Student: The target is a YdhR family protein from Paraburkholderia saeva: MIGVFVTFRYGDNFDERAVRKIAETARGKFEVMPGLRSKAFTFNSGKREATNFYVWESEDAAKAFFIDELLDRVTGLYGVRPDVEFVQIAALVENAPQSHRPRVSPSARRTGASPCPRPARMRRGRRPGRPAETGIAARAVTWRGHTTGLC

The starting nanobody, numbered sequentially along its chain, is: QVQLVESGGGLVQAGGSLRLSCAASGRTSSILYSAWFRQAPGKEREFVAAVYRGGNTLYADSVKGRFTISRDNAKNTVFLQMNSLKPEDTAVYYCAASGLDDDSPLSLFSDYWGQGTQVTVSS

The two are predicted to dock like this:
Amino acid sequence: MIGVFVTFRYGDNFDERAVRKIAETARGKFEVMPGLRSKAFTFNSGKREATNFYVWESEDAAKAFFIDELLDRVTGLYGVRPDVEFVQIAALVENAPQSHRPRVSPSARRTGASPCPRPARMRRGRRPGRPAETGIAARAVTWRGHTTGLC
Amino acid sequence: QVQLVESGGGLVQAGGSLRLSCAASGRTSSILYSAWFRQAPGKEREFVAAVYRGGNTLYADSVKGRFTISRDNAKNTVFLQMNSLKPEDTAVYYCAASGLDDDSPLSLFSDYWGQGTQVTVSS
């Protein structure tokens, strides 16, 4: 596994709504991206930057994606050339989402609530992902023609 | 601006082999990766294999060691060699591609899909 940080330093051109919208519209594209294990779309309004973090299955897969032609097109689309940094991953921890939350305060109580989310209802069209279990299924369902150029 | 046409599907006995082809036409130089997906009746579409422009290949765990994806750049054709076929490989197989598209100033990628080809593996 390898990590990749991709940082867009917008400066005065930073627009939080645009950055959020880019992430929302591109989610489905990256859910089916071959060799991609996960991607977090992040931003820091104080620094006026967006930093995306990728986890790739291999360095070869990541380098096959981050070719100069892609970076050039991303630069044209967003008006800034991103910094791309490859990092070694010492450990990756993925926790399963909780299926229940007690409505009563903290602690180890296990009270089932009626509105306990049914994974089926949330899994199909809304959540990007319970991919921790079978990311393949989410990838297969959500590969779409909606693109907004989201490196 | 890319058209994909699959061929090579059919009926085969368990343990047999098939070779699927996906011929691409149009702006094929923009393709970043090509992939095969499959969908069995009553199941969600699932990833099978992919090849990136640079030649890197990726496989689903269920097909590793049995299937091989390859590309013939001169013919703009991607192949899926399927060996040691099992009944659970029975599905419609779809070729897909994603291209770096500059026809729209707001898009980075365009996705293309073939029509699908049926693969049936009998016991």

Tutor: All structures and effects here are computational predictions for the binding interface, not measurements.

Student: What does Leu32Glu/Asp111Asn do to the nanobody?

Tutor: Predicted binding is far weaker. In the starting design, Leu32 in CDR1 rests against target Phe65 and Ile67, and Asp111 in CDR3 forms a salt bridge with target Lys29. The variant has no reliable pose. Putting charge on a hydrophobic patch or removing the bridge could each hurt.

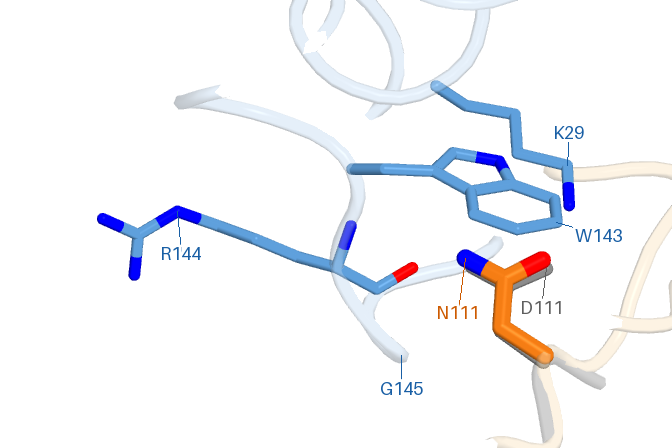
Asp111Asn near target Lys29 and Trp143, with the old side chain gray, the new one orange and target residues blue. Each close-up shows one of several predicted models, with close polar atoms joined by dashes; some don't hold up in repeat predictions, and the text doesn't count them.

Student: And Tyr33Asn/Ser110Gln?

Tutor: This is predicted to be strongly deleterious, and the binder's placement becomes uncertain. Its Tyr33 ring lies against target Pro34, a contact that small, polar asparagine may not replace. Ser110 has no consistent target partner, but either swap could be responsible.

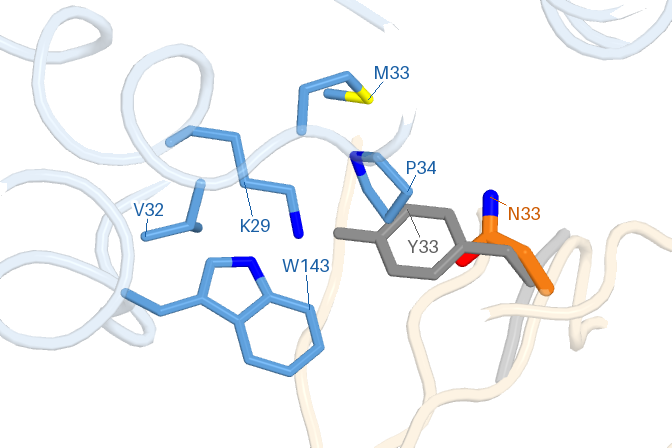
Tyr33Asn with target Lys29, Val32, Met33 and Pro34.

Student: What about Ser110Tyr alone?

Tutor: Predicted affinity is much lower, with no dependable pose. The serine has no steady contact to lose, so contacts don't explain this. Perhaps a larger side chain crowds the interface or disturbs CDR3.

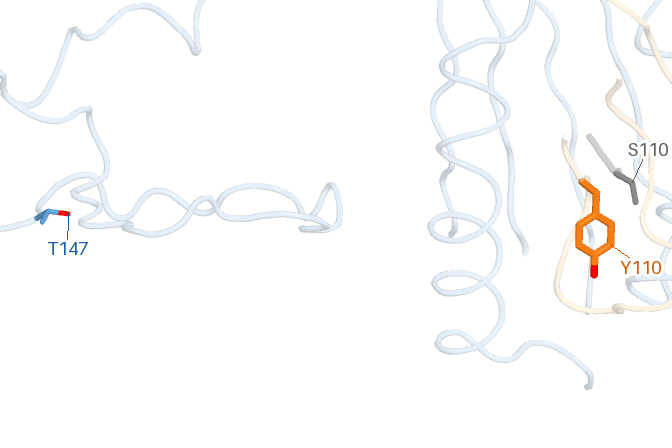
Ser110Tyr with target Thr147.

Student: How does Leu58Trp fare?

Tutor: It is predicted to be deleterious. Leu58 in CDR2 sits on target Pro34 and Gly35. Tryptophan keeps Gly35, reaches Ala61 and hydrogen-bonds to Glu57, but leaves Pro34. The binder shifts, and its Leu108 loses target Leu70. The new contacts apparently don't repay the lost hydrophobic fit.

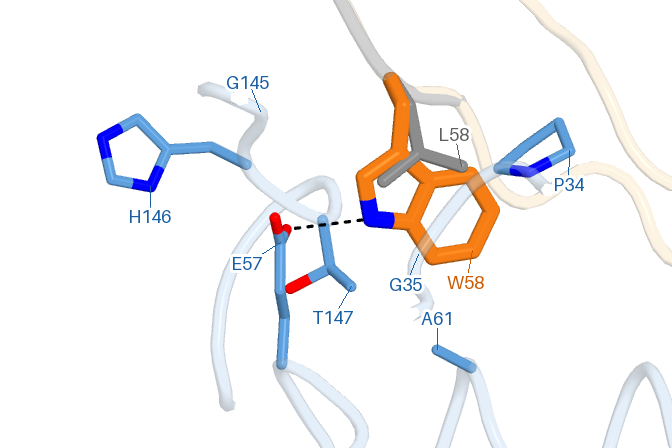
Leu58Trp with target Pro34, Gly35, Glu57 and Ala61.

Student: What happens with Leu106Asp?

Tutor: Predicted binding is stronger, making this the running best. Leu106 in CDR3 has no steady target contact, and aspartate only grazes target Leu77. The benefit seems indirect: as the pose shifts, binder Tyr33 hydrogen-bonds to target Lys29, and backbone hydrogen bonds from binder Asp101 and Ser104 to target Arg73 replace the one from Leu100. A negative charge may also suit a surface bearing lysine and arginine.

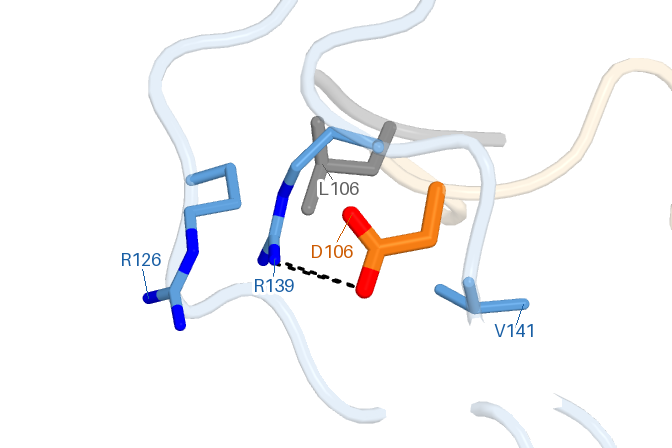
Leu106Asp with target Arg126, Arg139 and Val141.

Student: With Asp106 carried forward, what does Gly54Thr/Leu108Val do?

Tutor: The pair is predicted to be neutral, so the running best stays. Threonine gives CDR2 a contact with target Ala64 that glycine lacks. In CDR3, Leu108 touches target Leu70, Arg73, Val74 and Leu77, while the shorter valine keeps only Arg73 and Val74. Binder Asp102 also loses its salt bridge to target Arg73. Gains and losses may cancel.

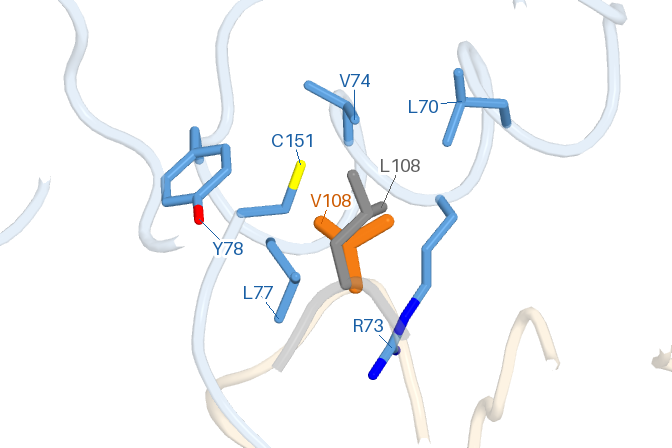
Leu108Val with target Leu70, Arg73, Val74 and Leu77.

Student: And Leu108Lys/Asp111Glu?

Tutor: Predicted affinity falls sharply, and no trustworthy pose emerges. Lysine would bring positive charge into leucine's largely hydrophobic site, beside target Arg73. Glutamate keeps the charge that pairs binder Asp111 with target Lys29, so I suspect the lysine, though the pair doesn't isolate it.

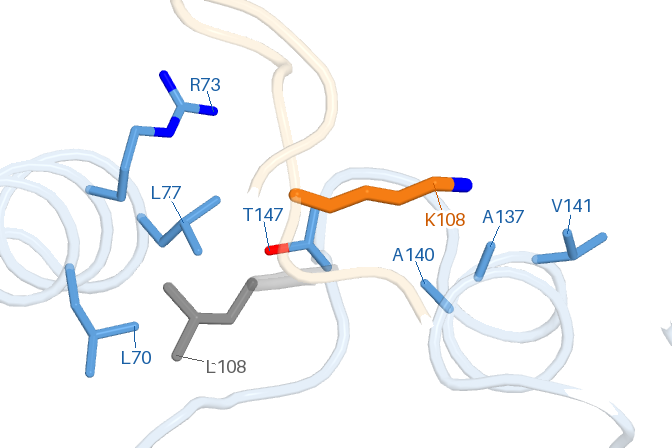
Leu108Lys with target Leu70, Arg73 and Leu77.

Student: What about Arg53Leu/Leu108Gln?

Tutor: Binding is predicted to be much weaker, again without a settled pose. Leucine cannot make the salt bridge from Arg53 in CDR2 to target Glu69, and glutamine offers a polar amide to the nonpolar surface of target Leu70, Val74 and Leu77. Either mismatch could matter.

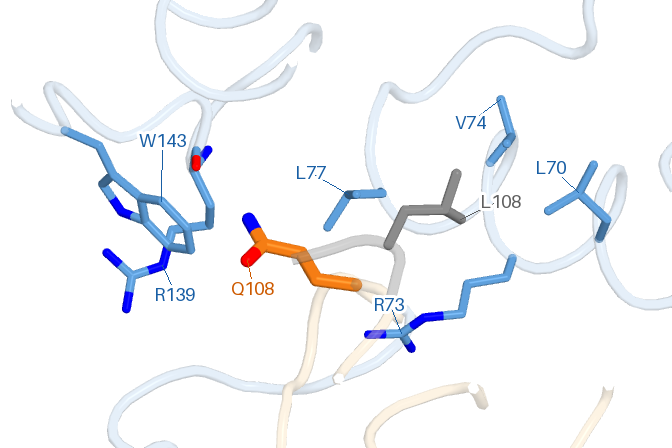
Leu108Gln with target Leu70, Arg73, Val74 and Leu77.

Student: How does Leu32Ile/Asp106Trp compare?

Tutor: It is predicted to be highly deleterious. Isoleucine gives up leucine's contacts with target Phe65 and Ile67 and merely brushes Ala64, so shape may matter as well as hydrophobicity. Tryptophan removes the charge and only skims target Leu77, Ala140 and Trp143. In the shifted pose, binder Tyr33 and Ser98 lose hydrogen bonds to target Lys29, although the backbone of binder Phe109 gains one.

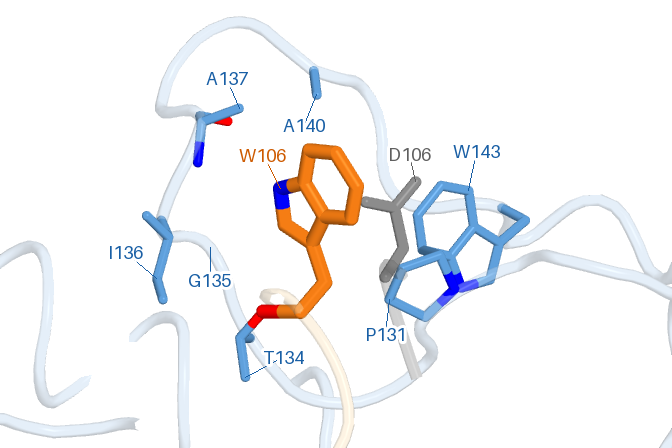
Asp106Trp with target Ile136, Ala137, Ala140 and Trp143.

Student: And Ser104Arg/Asp106Gln?

Tutor: Predicted affinity is far lower. Binder Ser104 has a backbone hydrogen bond to target Arg73, whereas arginine finds no steady partner. Glutamine grazes target Leu77 just as aspartate does, and binder Tyr33 and Ser98 again let go of target Lys29. Both swaps make CDR3 more positive, which plausibly suits these basic residues poorly.

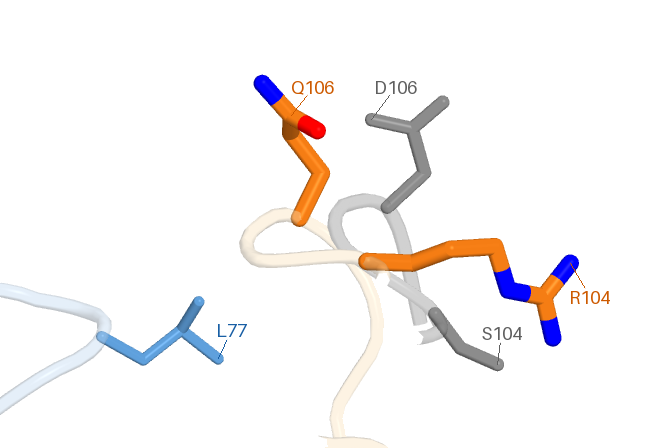
Ser104Arg/Asp106Gln with target Leu77.

Student: What does Tyr52Trp/Leu58Arg do?

Tutor: This variant has weaker predicted binding. Tyr52 in CDR2 touches target Pro34, Ala64 and Phe65 and hydrogen-bonds to the Pro34 backbone. Tryptophan keeps that packing and adds Met33, but bonds to the Ala64 backbone instead. Arginine trades leucine's Gly35 contact for Val32 and bonds to the target backbone at Met33 and Leu36. The binder adopts a different pose, suggesting that the larger pair doesn't fit the original one.

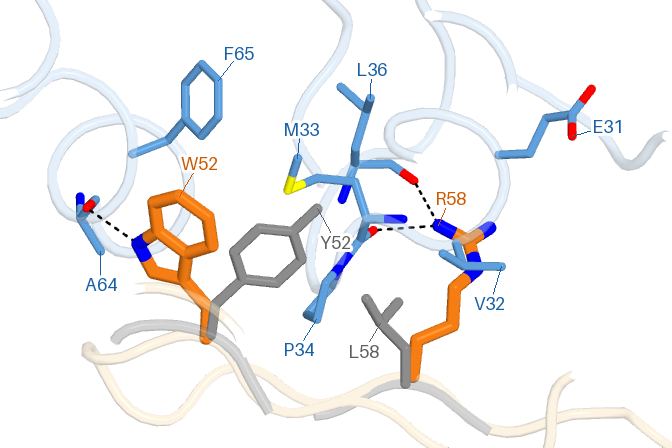
Tyr52Trp/Leu58Arg with target Val32, Met33, Pro34, Leu36, Ala64 and Phe65.

Student: What about Asn56Val/Leu100Phe?

Tutor: The pair is predicted to be beneficial and becomes the running best. Valine in CDR2 keeps asparagine's contacts with target Asp60 and Ala64. Phenylalanine in CDR3 keeps leucine's contacts with target Glu69, Leu70 and Arg73 and also reaches Ile67. Binder Leu58 gains target Ala61, though Leu32 loses target Ile67, and Tyr33 and Ser104 lose their hydrogen bonds. Better nonpolar coverage may explain the gain, but neither swap can take sole credit.

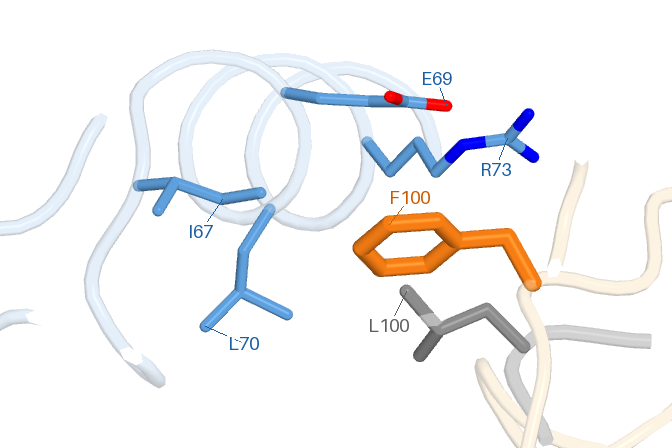
Leu100Phe with target Ile67, Glu69, Leu70 and Arg73.

Student: Building on that, how does Tyr33Phe/Asp111Glu fare?

Tutor: Predicted affinity is about the same, so neither swap is kept. Phenylalanine holds target Pro34 and adds Met33, suggesting that the ring matters more than the hydroxyl here. Binder Asp111 by now barely reaches target Lys29, and glutamate just brushes Val32. Binder Asp106 gains a salt bridge to Lys29, with no net benefit.

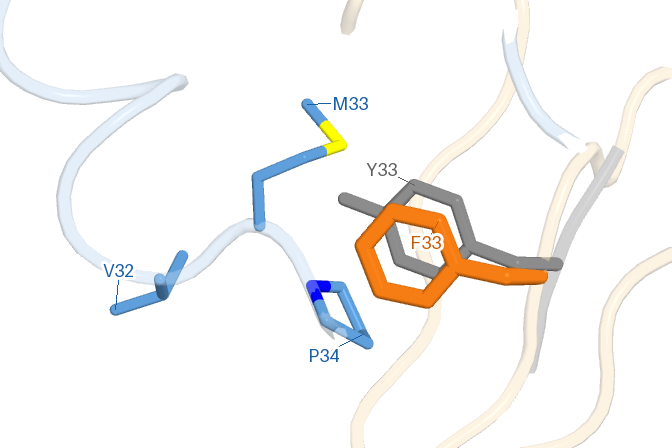
Tyr33Phe with target Val32, Met33 and Pro34.

Student: And Leu32Ala/Ser110Phe?

Tutor: Predicted binding weakens greatly, and the pose is unresolved. Alanine is probably too short to replace leucine against target Phe65. Binder Ser110 only lightly touches target Lys29, and phenylalanine resembles the tyrosine that was predicted to be damaging there by itself. Both swaps are suspect.

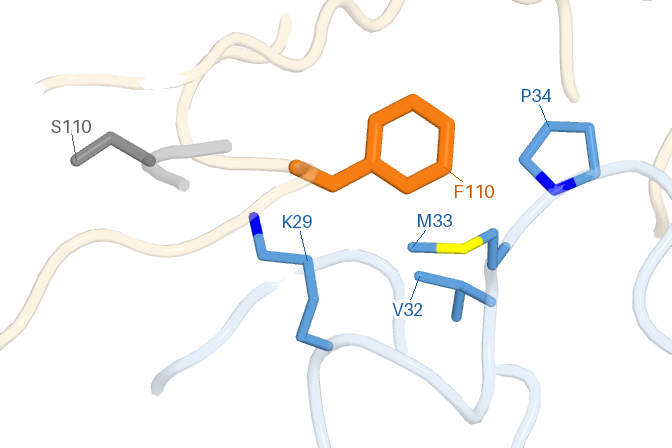
Ser110Phe with target Lys29, Val32, Met33 and Pro34.

Student: What happens with Tyr52Ala?

Tutor: It is predicted to be severely deleterious. Alanine loses tyrosine's hydrogen bond and its packing on target Pro34 and Phe65, leaving a faint touch on Ala64. The pose shifts, and binder Leu32, Phe47 and Leu58 lose target Phe65, Pro34 and Ala61, respectively. This single swap suggests that Tyr52 anchors the surrounding interface.

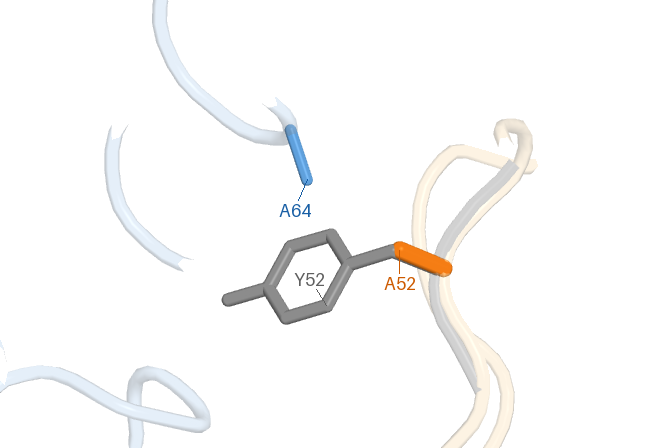
Tyr52Ala with target Ala64.

Student: How about Gly54Thr/Ser98Gly?

Tutor: Predicted affinity is higher, and this becomes the running best. Threonine again meets target Ala64, while neither serine nor glycine at binder position 98 has a steady target contact here. With the pose adjusted, binder Leu32 regains target Ile67, Asp106 forms a salt bridge with target Lys29, and Phe109 trades target Phe65 for Met33. Glycine may let CDR3 settle differently. Threonine earlier came in a neutral pair, so its own share is unclear.

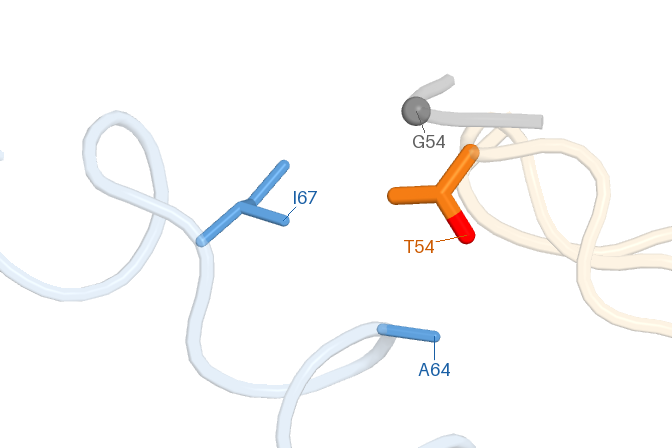
Gly54Thr with target Ala64 and Ile67.

Student: And Phe100Leu/Asp111Tyr on that design?

Tutor: Binding is predicted to be weaker. Leucine loses target Ile67, though it regains a backbone hydrogen bond to Arg73. Tyrosine packs on target Lys29 and Val32, which aspartate barely reaches, but binder Phe37 and Trp113 lose Val32 and the Asp106 salt bridge breaks. Tyrosine may displace useful contacts, or the phenylalanine ring may be missed.

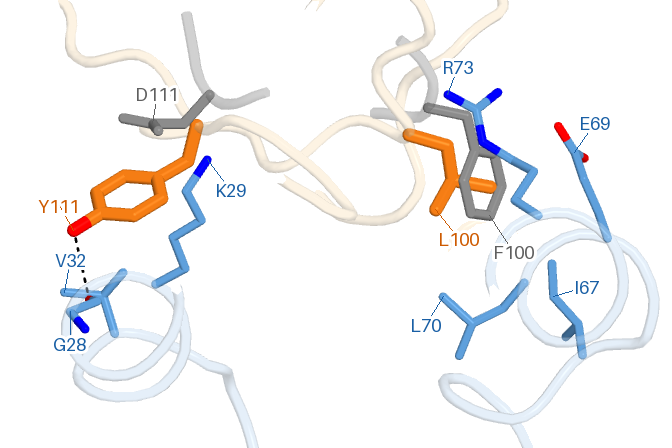
Phe100Leu/Asp111Tyr with target Lys29, Val32, Ile67, Glu69, Leu70 and Arg73.

Student: Which design is best overall?

Tutor: The one carrying Gly54Thr/Asn56Val/Ser98Gly/Leu100Phe/Leu106Asp. Its predicted binding is far stronger than the starting design's, and its interface is confidently modelled. Its sequence is: QVQLVESGGGLVQAGGSLRLSCAASGRTSSILYSAWFRQAPGKEREFVAAVYRTGVTLYADSVKGRFTISRDNAKNTVFLQMNSLKPEDTAVYYCAAGGFDDDSPDSLFSDYWGQGTQVTVSS

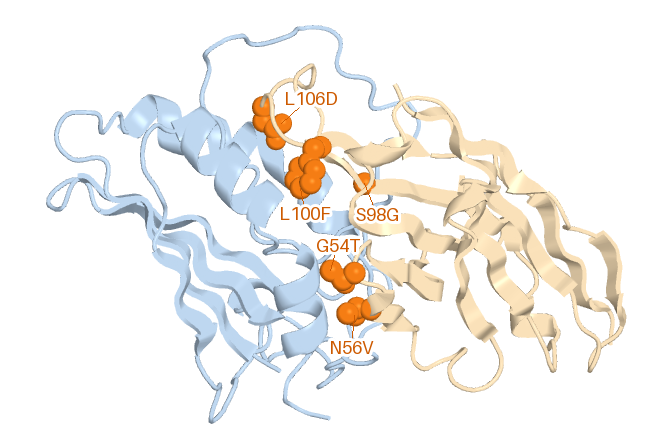
The final complex, with the target pale blue, the binder pale orange and side chains that differ from the start as orange spheres.

Student: So what does this target want from a binder?

Tutor: The predictions favor a closely fitted hydrophobic surface with complementary charges around it. Target Pro34 is central, surrounded by binder Tyr33, Phe47, Ala50, Tyr52 and Leu58. Tyr52 has the clearest support, supplying both a ring and a hydrogen bond to the target backbone. Position 58 prefers leucine to tryptophan, and 33 appears to accept tyrosine or phenylalanine.

Nearby, binder Leu32 covers target Phe65 and Ile67, Phe100 spans Ile67 and Leu70, and the compact Thr54 and Val56 meet Ala64. Binder Leu108 lies on target Arg73 and Val74, and Phe109 on Lys29 and Met33, while framework Phe37 and Trp113 cover target Val32. The favored salt bridges join binder Arg53 to target Glu69, Asp102 to Arg73, and Asp106 to Lys29.

The predictions argue against stripping the ring from binder position 52 or enlarging Ser110. Less certainly, since those swaps came in pairs, they disfavor replacing Leu32, putting polar or charged side chains at 108, and making CDR3 more positive.